Target, a bacterial BrnT family toxin: MKLVWDTQKRNKNLQKHGLAFEDADQVFMRPTLEFLDDRFEYGEDRWIAIGMLGVQCVALVYTEQGEALRVISMRKATKEEQNAYEKAVLF

Starting antibody Fv: VH: QVKLVESGGGVVQPGRSLRLSCEASGFTSSDSSTHWVRQAPGKGLEWVAVITRPADRKYYADSVKGRFTISRDNSKNTVFMQMDSLRAEDTAVYYCHRNEYDSLEVNSYWGQGTLVTVSS VL: DIQMTQSPSTLSASVGDRVTITCRASQSIGSFLAWYQQKAGKAPKLLIYKADSLQSGVPSRFSGSGSETDFTLTISSLQPDDVATYYCQQLNIYPFTFGQGTKVEIK

The predicted pose of the binder on its target:
């Protein structure tokens, strides 16, 4: 899996949330609960992936660029998101 | 009702190609991933590949990586597996498989399988 | 890749016996394990998901337990309809590997 990102966004996200975009491949190596991010009109399809980084449930926003995924943000999942993940990832 | 039907199996020589299809009917494309699982005659189950939903991420077993390609055609509600450079050890019944969480129930769907035989 | 090792490979028991099948993961998979039943000539059928949750329509004599690396499928009172091969599968990290299977027979 190829990941790409904007370096400035990566650094801001690490400072704000303590999560490095480099770790997103670990999230994608495990099952994720995904849905289209429709909070705004972005001009591109953005996806929200709820998944696991180690024992931490995270919410990762990304877009598809050919065979690569562009990571936009990553944060700890809310309790509601973690509950939804646990119900949906029965496999 | 959701139903999965595999097709495209047959007898081929080593080094040749086959394309398997998994057609879902009675179900809309949703958040479920589609997996291929194979079983060699008299042997156990082997996980082969997945294509995820709603984003199309693809993962493969090492035994098929670089030779098999999973893909989807949403207009036909069909998942494909292109199998190139076939080997004798690829001989198996190939199942497509989905699991879904529907309200308060888990649903596990399997096709009946399609046989691929790779023989000289 | 995570290796899944089932024990025993074959099990013979009498109707009414308590049957125990084990599955061991080569590394921790949390509770992300499923058990399947497969009868000859048929596709597998889900019995247990998330290590210990009984699938709808599966008889209550089936139960699952365990976490991390050691898992058990139990049939509390073996019935003729339970003659089948049983597989565990880990669902924690791709590839989603299966155990080698356990064939259950009646004496």
């Amino acid at each position: 899996m190829k990941l790409v990102w904007d370096t400035q966004k990566r650094n801001k996200n690490l400072q704000k949330h303590g999560l490095a975009f480099e770790d997103a491949d670990q999230v994608f190596m495990r099952p994720t609960l995904e849905f289209l991010d429709d909070r705004f009109e972005y001009g591109e399809d953005r996806w929200i992936a709820i998944g696991m980084l180690g024992v931490q449930c995270v919410a990762l926003v990304y877009t598809e660029q050919g065979e690569a995924l562009r990571v936009i943000s990553m944060r700890k999942a809310t309790k509601e998101e973690q509950n939804a993940y646990e119900k949906a990832v029965l496999f | 009702q959701v139903k999965l039907v595999e097709s495209g199996g047959g007898v081929v020589q080593p080094g040749r190609s086959l394309r398997l299809s998994c057609e879902a009917s009675g179900f809309t494309s949703s958040d479920s991933s589609t997996h291929w699982v194979r079983q060699a005659p008299g042997k156990g189950l082997e996980w082969v590949a997945v294509i995820t939903r709603p984003a199309d991420r693809k993962y493969y077993a090492d035994s098929v990586k670089g030779r098999f390609t999973i893909s989807r055609d949403n207009s036909k509600n069909t998942v494909f597996m292109q199998m190139d450079s076939l080997r004798a050890e690829d001989t198996a019944v190939y199942y497509c498989h989905r699991n879904e969480y529907d309200s308060l129930e888990v649903n596990s769907y399997w096709g009946q399988g399609t046989l691929v035989t790779v023989s000289s | 890749d995570i290796q899944m090792t089932q024990s025993p490979s074959t099990l013979s028991a009498s109707v009414g016996d308590r049957v125990t099948i084990t599955c061991r993961a080569s590394q921790s998979i949390g509770s992300f394990l499923a058990w399947y039943q497969q009868k000859a000539g048929k596709a597998p059928k889900l019995l247990i998901y998330k290590a210990d949750s009984l699938q709808s329509g599966v008889p209550s004599r089936f139960s699952g337990s365990g976490s991390e690396t050691d898992f058990t499928l139990t049939i509390s009172s073996l019935q003729p309809d339970d003659v089948a091969t049983y597989y565990c599968q880990q669902l924690n990290i791709y590839p989603f590997t299966f155990g080698q299977g356990t064939k259950v027979e009646i004496k």

The site spans target Phe28 to Glu34, nearby Trp47, and the tail ending in Phe91. At the start, CDR-H2 and CDR-L3 meet the first stretch, while CDR-H3 and several light-chain residues surround the tail. Numbering is sequential along each chain. All structures and outcomes here are model predictions, not experimental measurements. Each step mutates the template, the best design so far.

## Step 1

Heavy-chain Tyr59 to Phe, with light-chain Ala34 to Ile, is expected to hurt. Lacking a hydroxyl, Phe59 loses the hydrogen bond to the target's Phe28 backbone and rests against Met29 instead. Ile34 touches target Phe91 as alanine does, and heavy-chain Tyr101 gains target Ala88. The lost bond is a plausible cost.

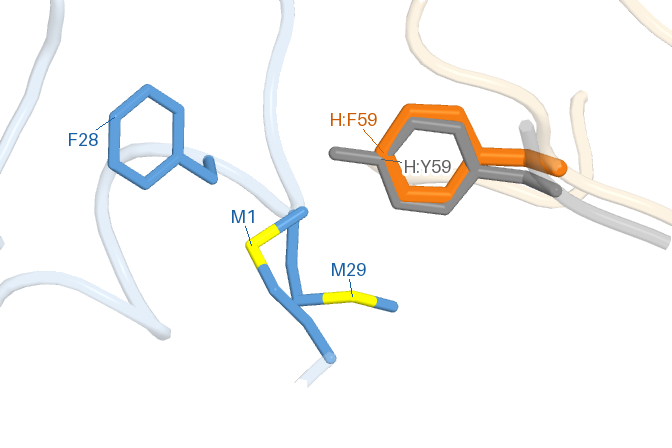
Heavy-chain Tyr59 to Phe near target Phe28 and Met29, with the old side chain gray, the new one orange and target residues blue. Dashes in these pictures mark polar contacts in a single prediction; the text follows the consensus of the predictions, so the two can differ.

## Step 2

Pairing heavy-chain Asp56 to Tyr with light-chain Lys50 to Asn should also hurt. Neither residue at position 56 keeps steady contact with the target. Lysine's long aliphatic stem lies against target Leu90, and the shorter asparagine gives up that contact.

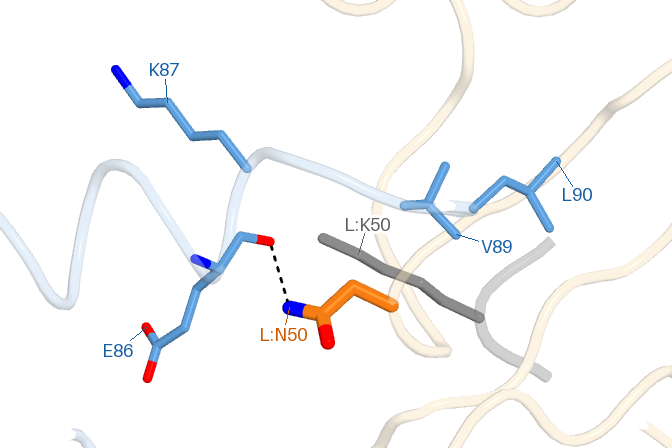
Light-chain Lys50 to Asn near target Lys87 and Leu90.

## Step 3

Light-chain Lys50 to Ser and Tyr94 to Trp are together expected to hurt. Serine only grazes target Leu90. Trp94 keeps the backbone hydrogen bond to target Met29 and adds contact with Arg30 and Pro31, but the pose shifts, so the larger ring may not be a simple gain.

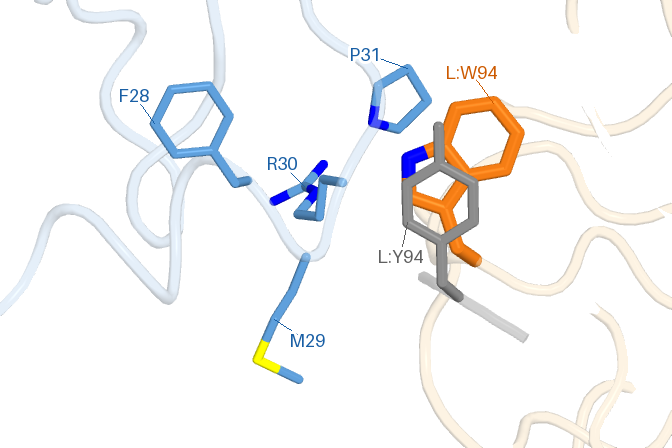
Light-chain Tyr94 to Trp beside target Met29, Arg30 and Pro31.

## Step 4

Heavy-chain Val106 to Leu plus light-chain Lys50 to Glu is expected to hurt badly. No reliable pose emerges. In the template, Val106 brushes target Phe91 and Lys50 meets Leu90. Reversing a charge near target Glu86 could be unfavorable, though the larger leucine may also matter.

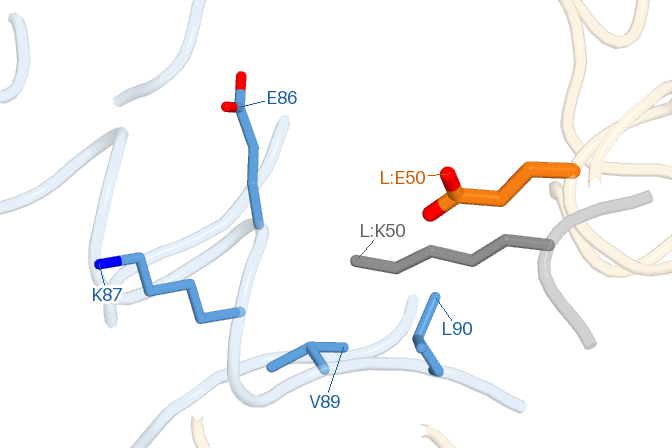
Light-chain Lys50 to Glu near target Glu86, Lys87 and Leu90.

## Step 5

With heavy-chain Pro54 to Asn and light-chain Ile93 to Met, the prediction is that the mutations hurt greatly. The model cannot place this variant with confidence. Both original residues supply packing: Pro54 against target Glu34 and Trp47, and Ile93 against Met29 and Arg30.

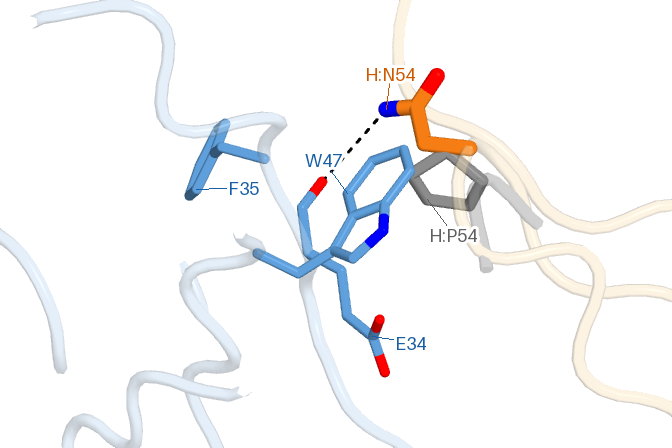
Heavy-chain Pro54 to Asn near target Glu34 and Trp47.

## Step 6

Heavy-chain Pro54 to Asn, now with light-chain Ile93 to Gly, is expected to hurt. The penalty is smaller than with methionine, but the pose remains uncertain. Glycine removes the side chain facing target Met29 and Arg30, while asparagine replaces a rigid, nonpolar ring that probably suits Trp47.

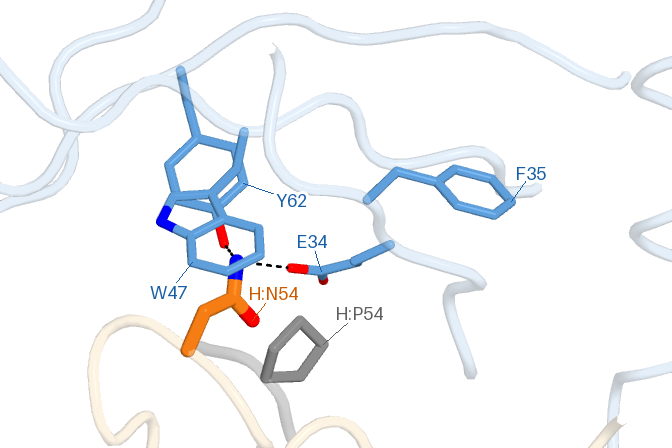
Heavy-chain Pro54 to Asn with target Glu34, Trp47 and Tyr62.

## Step 7

Heavy-chain Tyr101 to Phe and Val106 to Pro should make little difference, and the template stays. Position 101 loosens its contact with target Lys87, while position 106 settles more closely against Phe91. These two CDR-H3 changes may offset each other.

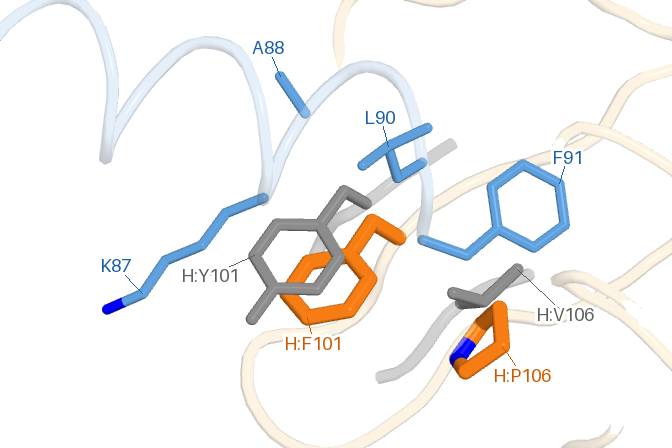
Heavy-chain Tyr101 to Phe and Val106 to Pro beside target Lys87 and Phe91.

## Step 8

Combining heavy-chain Tyr59 to Glu with light-chain Tyr94 to Leu is expected to hurt. Glu59 only skims target Met1 and Met29, without bonding to Phe28. Leu94 preserves the backbone bond to Met29 and lies against that residue. As in step 1, the missing tyrosine hydroxyl at 59 is a likely contributor.

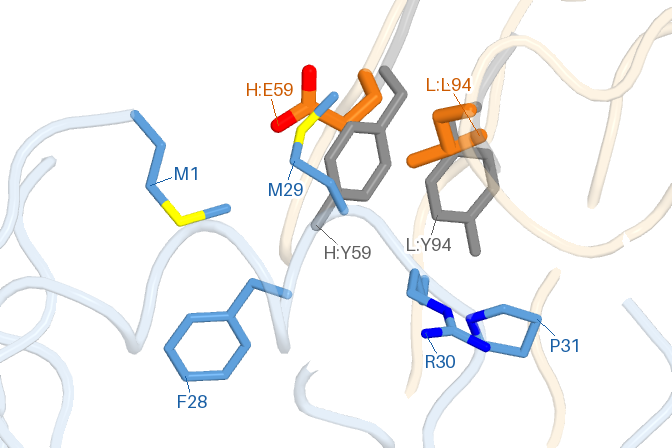
Light-chain Tyr94 to Leu and heavy-chain Tyr59 to Glu around target Phe28 and Met29.

## Step 9

Heavy-chain Pro54 to Asn and Asn99 to Ile are expected to hurt severely. The mutations alter contacts with both target Trp47 and Phe91. No dependable pose is available to show whether isoleucine fits against Phe91, though the shared Pro54 mutation echoes steps 5 and 6.

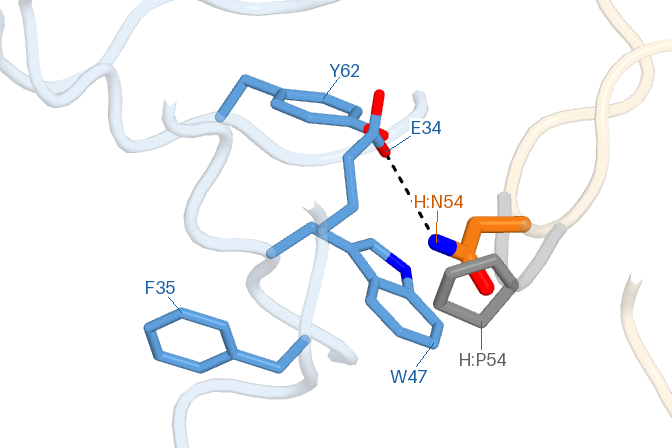
Heavy-chain Pro54 to Asn beside target Glu34, Phe35 and Trp47.

## Step 10

No clear change is expected from light-chain Asn92 to Asp and Ile93 to Ser, so neither is kept. Asp92 replaces a hydrogen bond to target Arg30 with a salt bridge and a backbone hydrogen bond, and heavy-chain Arg57 gains a bond to target Tyr62. Ser93 makes only glancing contact with Met29, Arg30 and Pro31. Better charge pairing may balance poorer packing.

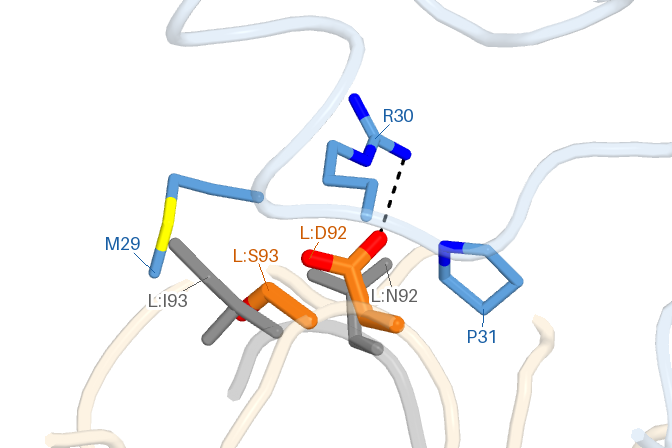
Light-chain Asn92 to Asp and Ile93 to Ser beside target Met29, Arg30 and Pro31.

## Step 11

Heavy-chain Pro54 to Tyr with Arg57 to Asn should hurt considerably. The variant has no trustworthy pose. In the template, Arg57 lies against target Phe28, hydrogen-bonds to Thr32 and forms a salt bridge with Glu34. Short, neutral asparagine is unlikely to replace this, and tyrosine may crowd Trp47.

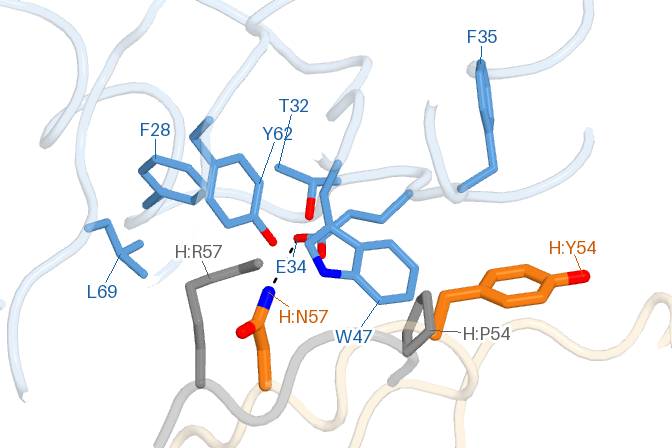
Heavy-chain Arg57 to Asn and Pro54 to Tyr near target Phe28, Glu34 and Trp47.

## Step 12

Heavy-chain Arg57 to Ser and light-chain Tyr49 to Phe are expected to hurt sharply. Placement is again uncertain. Phe49 retains the ring that meets target Leu90 and Phe91, so losing arginine's reach and charge at Glu34 seems the likelier cause.

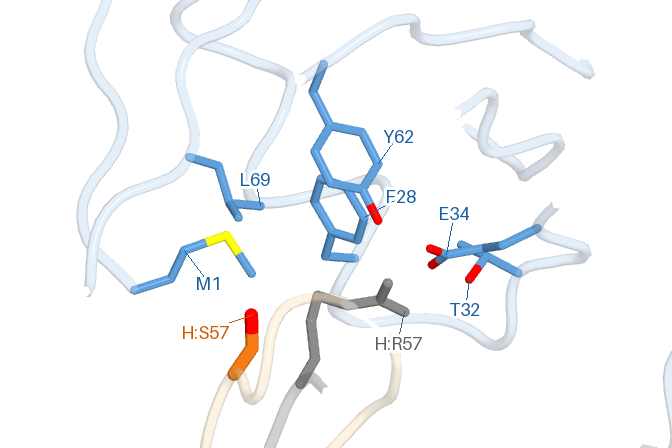
Heavy-chain Arg57 to Ser near target Phe28, Thr32 and Glu34.

## Step 13

Heavy-chain Arg53 to Phe and Asn99 to Ile are expected to help, and both enter the template. Position 53 has no steady target contact before or after. Ile99 meets target Phe91 as asparagine does, but offers a nonpolar surface that probably suits the ring better. The pose shifts, and neither mutation can be credited alone. The contrast with step 9 adds to the suspicion that Pro54 matters.

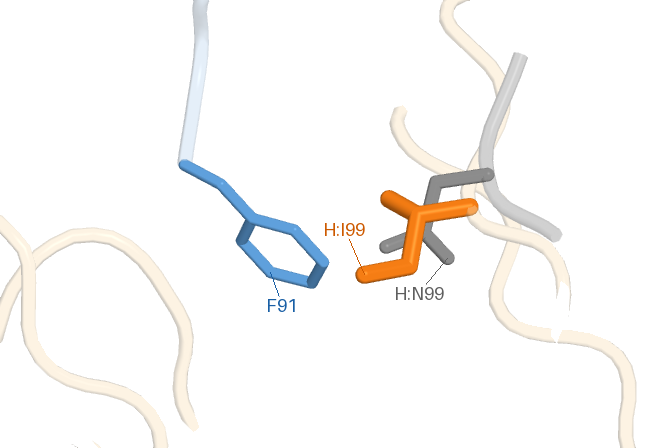
Heavy-chain Asn99 to Ile beside target Phe91.

## Step 14

On the new template, heavy-chain Arg57 to Tyr with light-chain Tyr94 to Ala is expected to hurt badly. No convincing pose results. Tyrosine is large but cannot form the salt bridge with target Glu34, and alanine removes a ring that now rests on Met29 and Arg30.

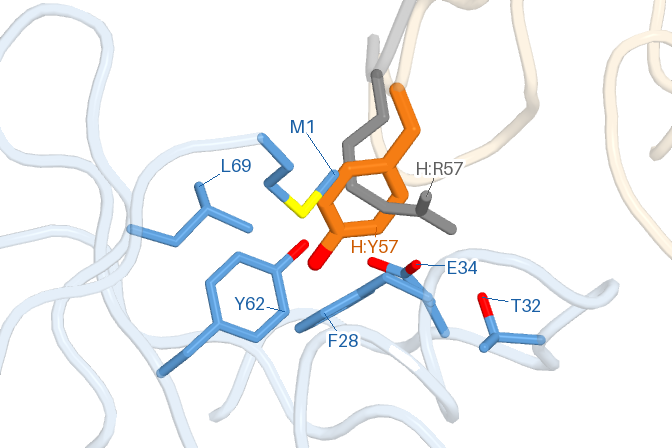
Heavy-chain Arg57 to Tyr, laid onto the earlier design's pose, near target Phe28, Thr32 and Glu34.

## Step 15

Heavy-chain Pro54 to Val plus Arg57 to Asn should hurt greatly. The model again finds no secure placement. Valine keeps position 54 nonpolar for target Trp47, but lacks proline's backbone constraint, and asparagine removes the charge facing Glu34.

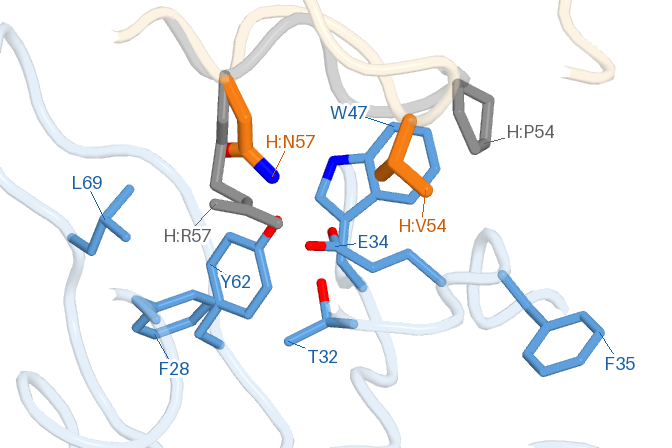
Heavy-chain Arg57 to Asn and Pro54 to Val, laid onto the earlier design's pose, near target Glu34 and Trp47.

## Step 16

Heavy-chain Tyr101 to Gly and light-chain Leu91 to Tyr are expected to help greatly, and both are carried forward. Glycine gives up packing with target Ala88 and Leu90 and just brushes Val89. Light-chain Tyr91 takes over leucine's contact with target Phe91, now with an aromatic ring. Heavy-chain His35 gains packing with Phe91 and a hydrogen bond to its backbone, while heavy-chain Ile99 reaches Val89. Together, the mutations may let the target's tail seat more snugly between the chains.

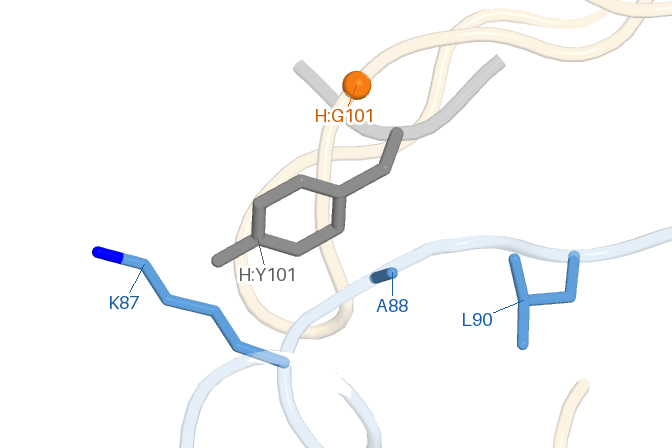
Heavy-chain Tyr101 to Gly near target Lys87, Ala88 and Leu90.

## Step 17

Heavy-chain Pro54 to Asn and Asp102 to Val are expected to hurt severely. Asn54 keeps contact with target Trp47 but loses Glu34, and neighboring Ala55 leaves Trp47. Val102 loses aspartate's faint contacts with target Lys87 and Val89, and heavy-chain Ser103 loses its backbone bond to Lys87. Heavy-chain Arg57 gains a bond to target Tyr62 and light-chain Tyr94 gains packing with Met29, apparently too little to compensate for two loosened loops.

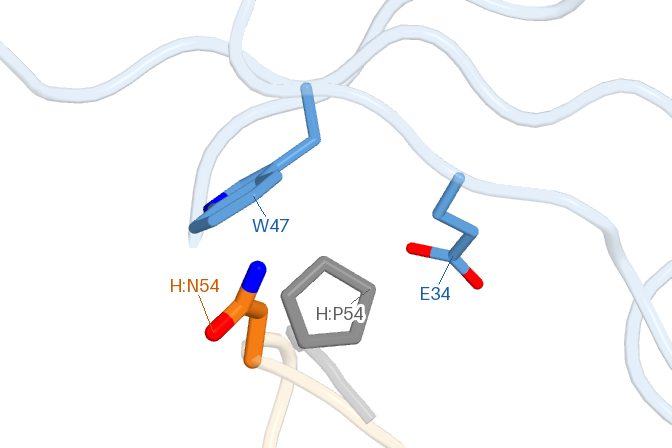
Heavy-chain Pro54 to Asn against target Glu34 and Trp47.

## The final design and its target

The best design comes from step 16: VH: QVKLVESGGGVVQPGRSLRLSCEASGFTSSDSSTHWVRQAPGKGLEWVAVITFPADRKYYADSVKGRFTISRDNSKNTVFMQMDSLRAEDTAVYYCHRIEGDSLEVNSYWGQGTLVTVSS VL: DIQMTQSPSTLSASVGDRVTITCRASQSIGSFLAWYQQKAGKAPKLLIYKADSLQSGVPSRFSGSGSETDFTLTISSLQPDDVATYYCQQYNIYPFTFGQGTKVEIK

It carries heavy-chain Arg53 to Phe, Asn99 to Ile and Tyr101 to Gly, plus light-chain Leu91 to Tyr. It is predicted to be far better than the start, with a confidently modelled interface.

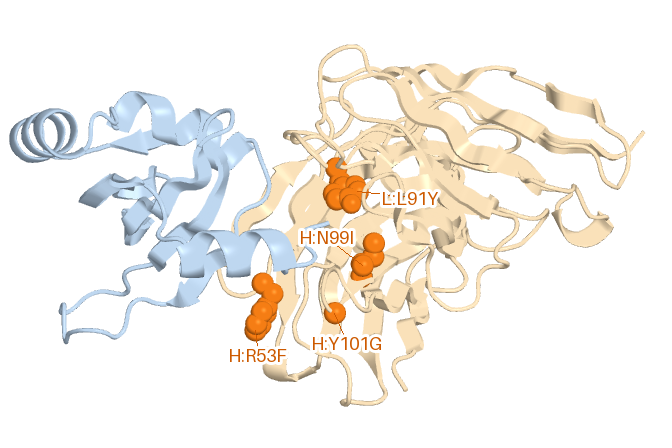
The final complex, with the target pale blue, the binder pale orange and side chains that differ from the start as orange spheres.

Every mutation is tested in a pair, so preferences at single positions are inferences. The predictions favor enclosing target Phe91 with nonpolar and aromatic side chains: heavy-chain Ile99 and light-chain Leu46, Tyr49, Tyr91 and Phe96. Heavy-chain His35 and Ser103 secure the tail's backbone, with a small residue at heavy-chain 101.

Across the site, they favor compact, rigid heavy-chain Pro54 against target Trp47, long, positive Arg57 against Glu34, and the Tyr59 hydroxyl bonded to the Phe28 backbone. Light-chain Tyr94 holds the target's Met29 backbone, and light-chain 92 offers Arg30 a polar or acidic partner.

The predictions argue most strongly against replacing heavy-chain Pro54 or Arg57. Variants that replace heavy-chain Tyr59, light-chain Tyr94 or light-chain Lys50 also fare worse, making those positions ones to leave alone.